The target was a CBS domain-containing protein from Mammaliicoccus, possibly a single domain of it: MLTNLKLFDDHDNRTQIINQFYNGLNQENIHDAVIALEERKHQDFPHGSVYFKNDLSKAKQDELNLNESDGLFIIEENGTQKGSIIPLHDIVQYLATNRERIAQEKSLSLIQLENIIDRLELTLKSEDL

The starting binder was a nanobody (VHH): EVQLVESGGGLVQPGGSLTLSCAASGSISSIHGMAWYRQAPGKKRELVAGITRHGFIEYMDSVKGRFTISRDNAKNSVYLQMNSLRAEDTAVYYCAALVRIGGRPGPFYWGQGTLVTVSS

Co-folded model of the target and the binder:
């Protein structure tokens, strides 16, 4: 399952992984993606996957020091799993900042995307310190 | 900058009802959602109910069917009707406003909080 995982926290690799999450969003999966983030449930996307604290064994949780408001975002590159631990607020910030571009590139309704972003900001705020 | 003024808290018996009100003023055009959060002693603040600018409504599971959030856009106000109150609903209830500034997420704005105590 996570046998070949390498973790990265540098800017370039983190950016690549966030972009893969965005590239996997479309009209057919965006509601499922929203629910996965809100419920912190493992989800596969076309170009990667996300895992949350409760998807992992206790040993893995301790190894990664994964907080409940973080997601482990994974892409595959050259037979190796490349991952980054990303606070869910950073995913929401990315969507909010880039919403017009995402709506245009993915042919999504901007109003629908804005409401999804607003919904996520409301539901994820309870994970603040 | 947004100011939020809450009212309606108090002491009520189990099974009773209360209505919380929150009026927003200031830069209200920047508001993209309003919500009620609550915080019980020793616990983290949690979302109770929220309503977005485009009309989607969210409730926490334990209050569904008992609580109703509503909005009056003319008064820039949001309300929380709380029915069938239980002891576990005891908390300080906070109104929150989700804002966007220049299309980017802004800070949450919070009211002062209003105490709801459910006790026999």
């Amino acid at each position: 399952m996570l046998t070949n995982l390498k973790l990265f926290d540098d800017h370039d690799n983190r950016t690549q992984i966030i972009n893969q999450f965005y590239n996997g969003l479309n009209q057919e999966n965006i509601h499922d993606a929203v629910i996965a983030l809100e419920e912190r449930k493992h989800q596969d996307f076309p170009h990667g996957s996300v895992y949350f604290k409760n998807d992992l064994s206790k040993a893995k949780q301790d190894e990664l020091n994964l907080n409940e408001s973080d997601g482990l975002f994974i892409i595959e590159e050259n037979g190796t799993q490349k991952g980054s631990i990303i606070p869910l607020h950073d995913i929401v910030q990315y969507l909010a900042t880039n919403r017009e571009r995402i709506a245009q590139e993915k042919s999504l309704s901007l109003i629908q995307l804005e409401n999804i972003i607003d919904r996520l900001e409301l539901t994820l705020k309870s994970e603040d310190l | 900058e947004v100011q939020l003024v809450e009212s309606g808290g108090g002491l009520v018996q189990p099974g009773g009802s209360l209505t919380l009100s929150c009026a927003a003023s200031g830069s209200i055009s920047s508001i993209h959602g309003m919500a009620w959060y609550r915080q019980a002693p020793g616990k983290k603040r949690e979302l109770v109910a929220g309503i977005t600018r485009h009309g989607f409504i969210e409730y926490m599971d334990s209050v569904k069917g008992r609580f109703t959030i509503s909005r009056d856009n003319a008064k820039n106000s949001v309300y929380l009707q709380m029915n069938s109150l239980r002891a576990e609903d005891t908390a300080v209830y906070y109104c929150a406003a989700l804002v966007r500034i220049g299309g980017r997420p802004g800070p949450f704005y919070w009211g002062q909080g209003t105490l709801v105590t459910v006790s026999s």

The site was mostly helical, with the target's hydrophobic Leu122 set among acidic Asp118 and Glu121 and basic Arg119 and Lys125. The nanobody's CDR1 loop met Asp118, CDR2 lay along Ile111, Asn115 and Thr123, and CDR3 reached from Leu122 across to Gln93 and Arg99. All structures and binding outcomes described here were computed, not measured.

The first design changed histidine 32 to arginine in CDR1 and arginine 104 to glutamate in CDR3. His32 had hydrogen-bonded to target Asp118, while Arg104 had only grazed Thr97. Computed binding went up, and this became the baseline. Arg32 formed a salt bridge with Asp118, and Glu104 hydrogen-bonded to target Gln93 and Thr97. A full positive charge probably suited the aspartate, though either mutation could have supplied the gain.

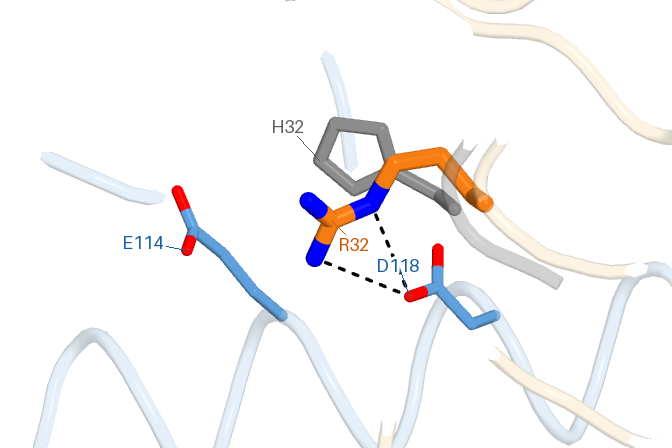
Histidine 32 to arginine beside Glu114 and Asp118, with the old side chain gray, the new one orange and target residues blue. The close-ups each come from a single predicted structure, whose polar contacts are dashed; only those that persist from model to model count as bonds in the text.

Next came arginine 32 to lysine, glutamate 58 to arginine in CDR2, and arginine 100 to aspartate in CDR3. Both old arginines had paired with target Asp118, and Glu58 had rested against Leu122 and Thr123. The design ranked worse than the baseline. In a shifted pose, Lys32 bridged to Asp118 and Glu121, but Asp100 found no partner. Arg58 paired with target Glu38 while sitting close to Arg119, so repulsion between like charges may have outweighed the new salt bridges.

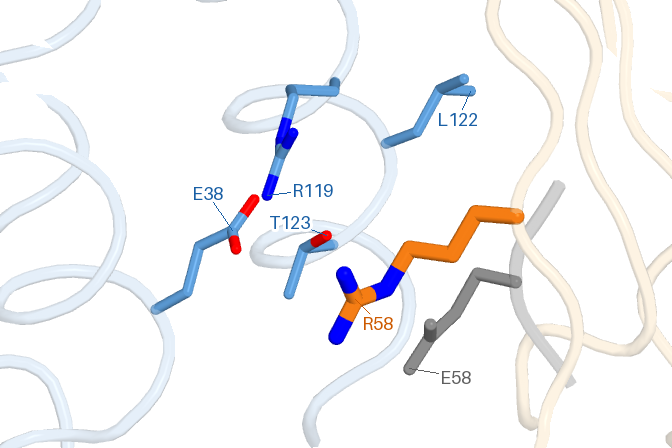
Glutamate 58 to arginine, with target Glu38, Arg119, Leu122 and Thr123.

Within CDR3, valine 99 to tyrosine was combined with glycine 103 to asparagine. The valine had brushed target Glu121, and the glycine backbone had hydrogen-bonded to target Arg99. The pair was computed to be unfavorable. Asn103 still bonded to that arginine and Tyr99 made no lasting contact, while the binder's Phe56 came off target Leu122 and Thr123. The bulkier loop may have disturbed packing elsewhere.

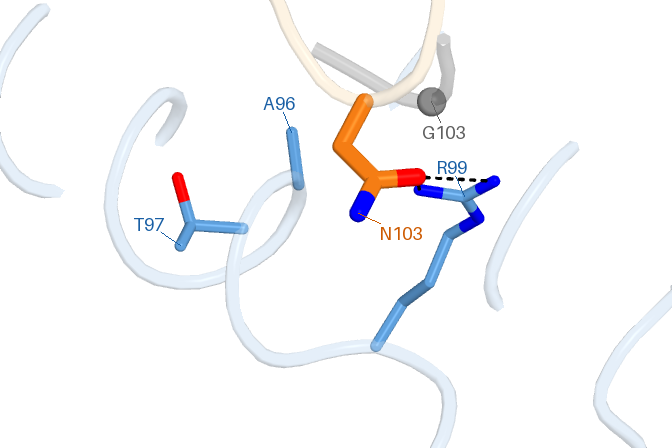
Glycine 103 to asparagine, near target Ala96, Thr97 and Arg99.

The fourth design, also in CDR3, took arginine 100 to methionine and phenylalanine 108 to histidine. Arg100 had been salt-bridged to target Asp118, whereas Phe108 had no stable contact in this baseline. Computed binding went down sharply, and the nanobody could not be placed reliably. Losing the charge pair was a plausible cause, but there were no trustworthy contacts to check.

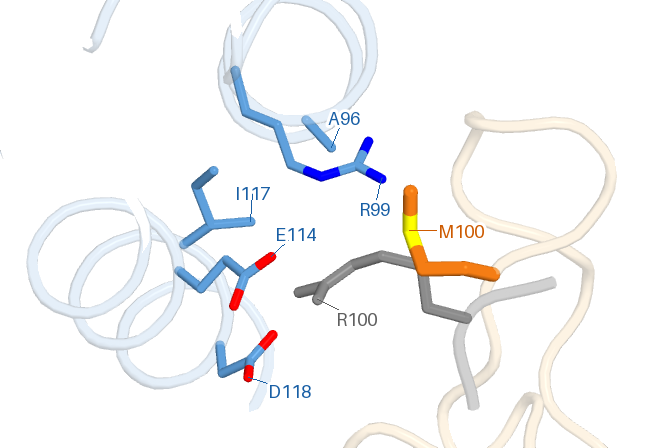
Arginine 100 to methionine, with target residues including Glu114, Ile117 and Asp118.

Glycine 50 to methionine in CDR2 was then tried with glycine 103 to histidine and glutamate 104 to threonine. Gly50 had lain just within reach of target Leu122; Gly103 had hydrogen-bonded to Arg99, and Glu104 to Gln93 and Thr97. This ranked worse. The pose moved, and Met50 settled against target Arg119 and Leu122, but both new CDR3 residues were disengaged. The added packing apparently did not repay the lost hydrogen bonds.

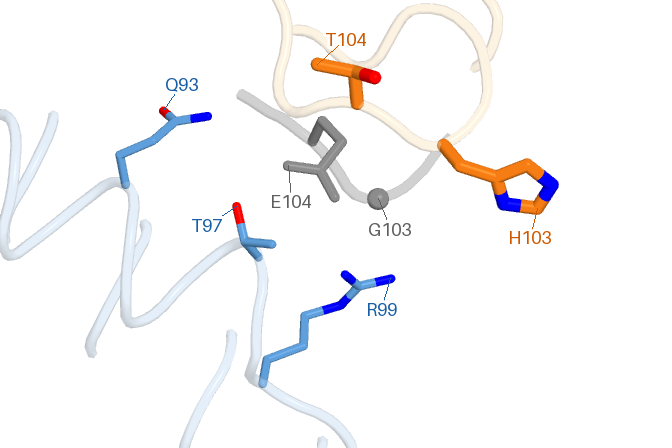
Glycine 103 to histidine and glutamate 104 to threonine, with target Gln93, Thr97 and Arg99.

The sixth design changed phenylalanine 56 to aspartate and glutamate 58 to phenylalanine in CDR2, and glycine 106 to proline in CDR3. Both CDR2 residues had lain against target Leu122 and Thr123, with Phe56 also on Arg119; Gly106 had no regular partner. It ranked better and became the baseline. In a shifted pose, Asp56 formed a salt bridge with Arg119, Phe58 covered Arg119, Leu122 and Thr123, and Pro106 met Glu121. The binder's Arg32 also reached target Glu114. Exchanging the ring and the acid probably matched each to its surroundings, and proline may have steadied the loop, though their contributions could not be separated.

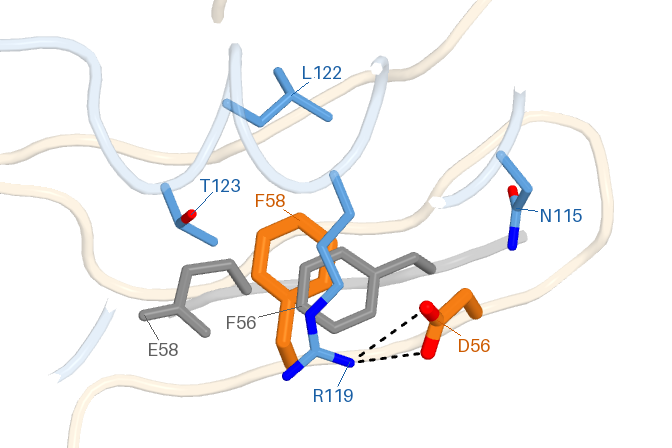
Phenylalanine 56 to aspartate and glutamate 58 to phenylalanine, with target Asn115, Arg119, Leu122 and Thr123.

From there, arginine 53 to lysine and aspartate 56 to tyrosine in CDR2 accompanied glycine 102 to proline in CDR3. Arg53 had made no consistent contact, Asp56 had paired with target Arg119, and Gly102 had skimmed Gln93, Ala96 and Glu121. Computed binding was essentially unchanged, so the baseline stayed. Tyr56 lay against Asn115 and Arg119 and hydrogen-bonded to the latter, while Lys53 and Pro102 were unengaged. The tyrosine's contacts may have made up for the salt bridge.

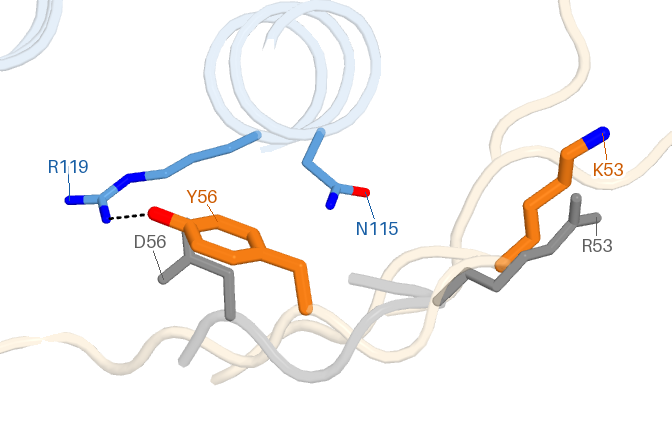
Aspartate 56 to tyrosine and arginine 53 to lysine, with target Asn115 and Arg119.

The eighth design took glycine 33 to leucine in CDR1, with isoleucine 51 to tryptophan and phenylalanine 58 to tryptophan in CDR2. Gly33 and Ile51 had only grazed target Leu122, while Phe58 had covered it and its neighbors. The result ranked far worse, with no dependable binding arrangement. So much added bulk may have crowded the interface or the nanobody's own core.

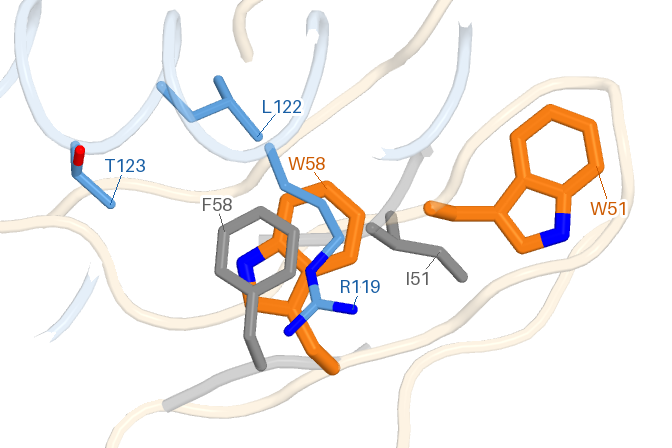
Phenylalanine 58 to tryptophan and isoleucine 51 to tryptophan, with target Arg119, Leu122 and Thr123.

Methionine 34 to leucine in CDR1 and isoleucine 51 to valine followed, at positions in marginal contact with target Leu122. The design ranked about level with the baseline and was not kept. Val51 remained marginal and Leu34 had no persistent contact, consistent with conservative changes at positions contributing little to the interface.

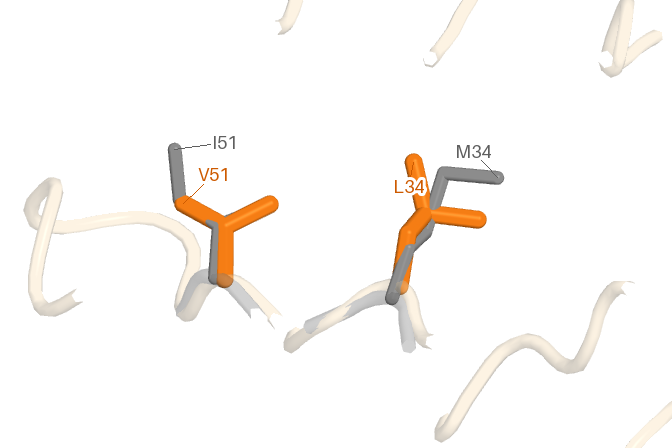
Isoleucine 51 to valine and methionine 34 to leucine, with no target residue close enough to draw.

The tenth design paired arginine 32 to lysine with threonine 52 to asparagine in CDR2. Arg32 had bridged target Glu114 and Asp118, and Thr52 had hydrogen-bonded to Asn115 and leaned on Arg119. These mutations were computed to be strongly unfavorable, leaving the pose uncertain. Lysine had formed salt bridges here earlier and retained the charge, so the cause may have lain in side-chain shape at either position.

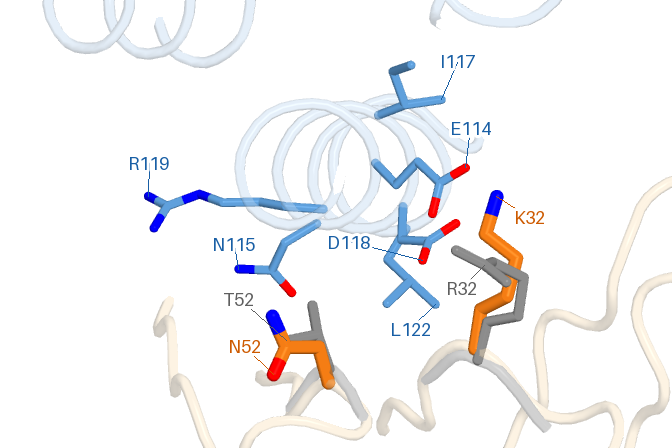
Threonine 52 to asparagine and arginine 32 to lysine, overlaid on the earlier pose near target Glu114, Asn115, Asp118 and Arg119.

Back in CDR3, isoleucine 101 to valine came with glutamate 104 to aspartate. Ile101 had sat against target Arg99, Glu114 and Ile117, and Glu104 by now lay near the like-charged Asp90. Computed binding hardly moved, and the baseline was retained. Val101 kept those contacts and added target Ala96, while Asp104 brushed His89. Both positions seemed to tolerate shortening.

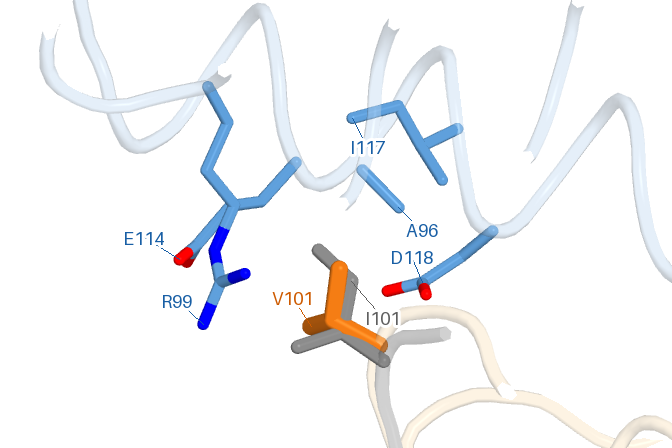
Isoleucine 101 to valine, among target Ala96, Arg99, Glu114, Ile117 and Asp118.

The twelfth design changed arginine 32 to tryptophan, phenylalanine 58 to aspartate and phenylalanine 108 to leucine. Arg32 had held target Glu114 and Asp118, and both rings had touched Leu122, with Phe108 also on Lys125. Computed binding went down steeply, and no convincing complex emerged. Removing the salt bridges along with the aromatic cover of Leu122 was the likely reason.

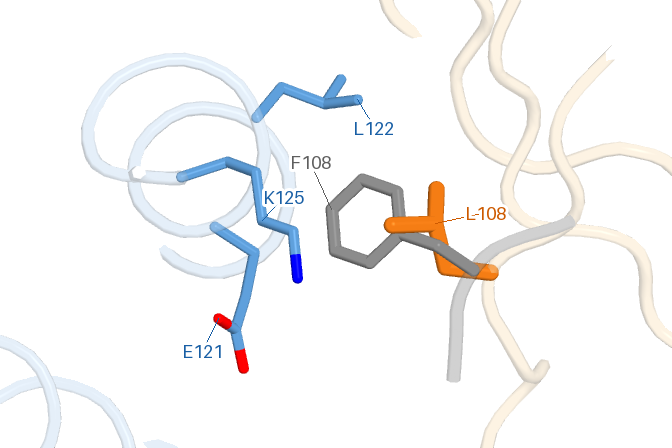
Phenylalanine 108 to leucine, overlaid on the earlier pose with target Glu121, Leu122 and Lys125.

Another design introduced acids: arginine 32 to glutamate, phenylalanine 58 to glutamate and proline 106 to aspartate. On the target, the arginine had engaged Glu114 and Asp118, the ring Leu122 and its neighbors, and the proline Glu121. It ranked far worse and could not be positioned with confidence. Glutamate had been accommodated at 58 before, so I suspected repulsion at 32 and 106, both of which had faced target acids.

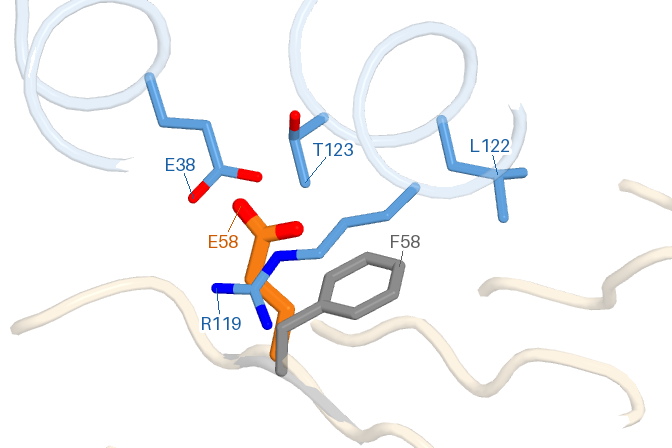
Phenylalanine 58 to glutamate, overlaid on the earlier pose with target Glu38, Arg119, Leu122 and Thr123.

Arginine 32 to leucine, proline 106 to alanine and phenylalanine 108 to glycine were tried together. The old side chains had spanned the target helix from Glu114 to Lys125. The combination was computed to be highly unfavorable. The nanobody adopted a different pose, with Leu32 and Ala106 disengaged and Gly108 just reaching target Asp10 and His11. Too little charge pairing and packing presumably remained to hold the previous arrangement.

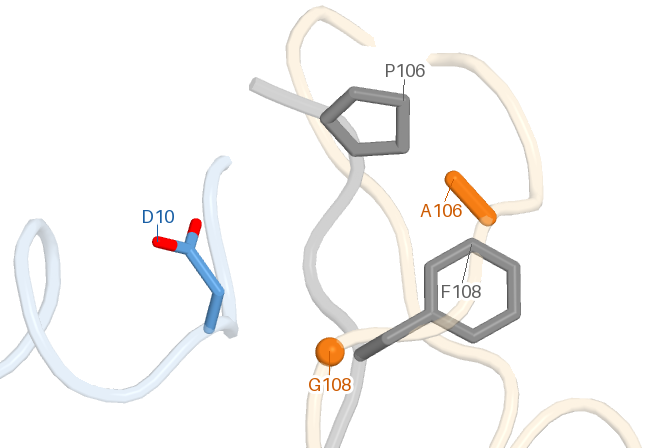
Phenylalanine 108 to glycine and proline 106 to alanine near target Asp10, with the old binder overlaid on the new pose.

The fifteenth design combined glycine 33 to alanine with glycine 55 to aspartate and aspartate 56 to tyrosine in CDR2. Gly33 had grazed target Leu122, Gly55 had no stable partner, and Asp56 had paired with Arg119. Computed binding went up, making this the baseline. Tyr56 again lay on Asn115 and hydrogen-bonded to Arg119, Ala33 lightly touched Asp118 and Leu122, and Asp55 stayed free. The binder's Ala35, Tyr37 and Leu47 closed around Leu122, although Arg32 let go of Glu114. Since the earlier design with Tyr56 had brought no gain, the benefit probably depended on the accompanying mutations, perhaps through this closer seating.

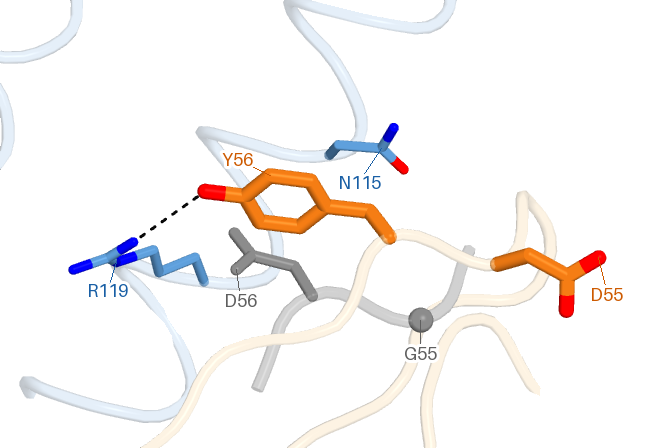
Aspartate 56 to tyrosine and glycine 55 to aspartate, with target Asn115 and Arg119.

Threonine 52 to valine and tyrosine 56 to serine came next. Thr52 had hydrogen-bonded to target Asn115, and Tyr56 had engaged both Asn115 and Arg119. The design ranked worse. It sat in a different pose, with Val52 against target Leu122 and Ser126, and Ser56 scarcely reaching Ser126. Without the threonine hydroxyl and the ring, CDR2 may have lost its register on the helix.

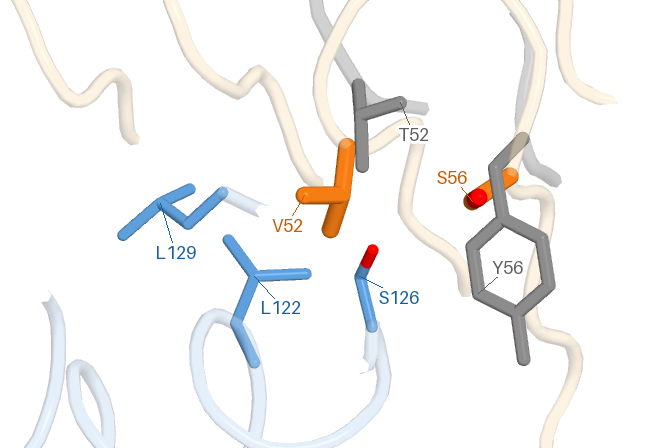
Threonine 52 to valine and tyrosine 56 to serine near target Leu122, Ser126 and Leu129, with the old binder overlaid on the new pose.

The seventeenth design took tyrosine 56 to phenylalanine, phenylalanine 58 to tyrosine and phenylalanine 108 to glutamate. Tyr56 had hydrogen-bonded to target Arg119, Phe58 had rested on Arg119 and Leu122, and Phe108 on Leu122 and Lys125. Computed binding went down. Glu108 gained a salt bridge with Lys125, Phe56 touched Arg119 and Thr123, and Tyr58 met only Thr123. The binder's Ala35 and Tyr37 also left Leu122, and uncovering that leucine probably cost more than the charge pair returned.

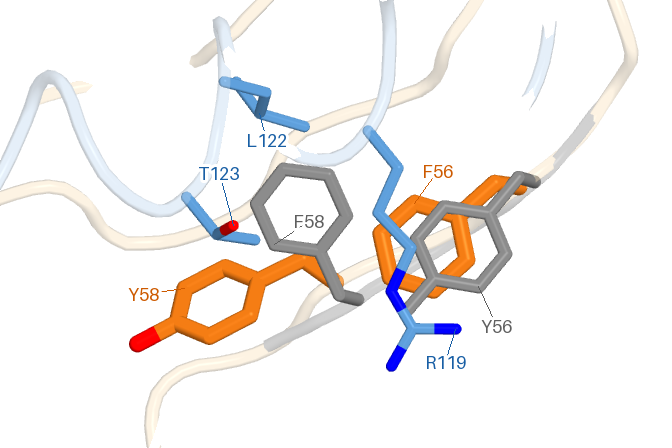
Tyrosine 56 to phenylalanine and phenylalanine 58 to tyrosine near target Arg119, Leu122 and Thr123, with the old binder overlaid on the new pose.

The best design overall was the fifteenth, which ranked far better than the start and had a confidently predicted interface. It carried Arg32 and Glu104 from the first design, Phe58 and Pro106 from the sixth, and its own Ala33, Asp55 and Tyr56.

Its sequence was: EVQLVESGGGLVQPGGSLTLSCAASGSISSIRAMAWYRQAPGKKRELVAGITRHDYIFYMDSVKGRFTISRDNAKNSVYLQMNSLRAEDTAVYYCAALVRIGGEPPPFYWGQGTLVTVSS

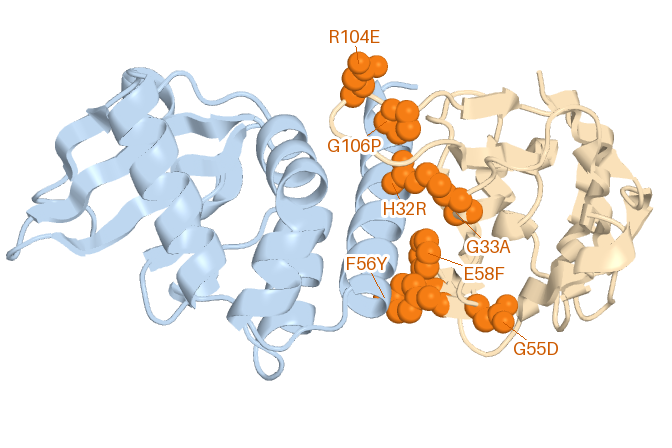
The final complex, with the target pale blue, the binder pale orange and side chains that differ from the start as orange spheres.

The predictions favored a hydrophobic enclosure for target Leu122, built from the binder's Ala35, Tyr37, Leu47, Phe58, Leu98 and Phe108. Around it, they favored arginine at 32 for target Asp118, threonine at 52 to hydrogen-bond with Asn115, and a partner for Arg119 at 56, either tyrosine or aspartate. The binder's Pro106 lay against target Glu121, and its framework Arg45 and Trp110 extended the interface to Leu129. Because mutations always came in groups, these preferences were inferences about individual positions.

Conservative changes at binder positions 34, 51, 101 and 104 were tolerated. The predictions went against designs that replaced Arg32 or Arg100, put acids opposite the target's Glu114, Asp118 and Glu121, added great bulk at 33 and 51, gave up Thr52, or stripped the aromatic cover from Leu122.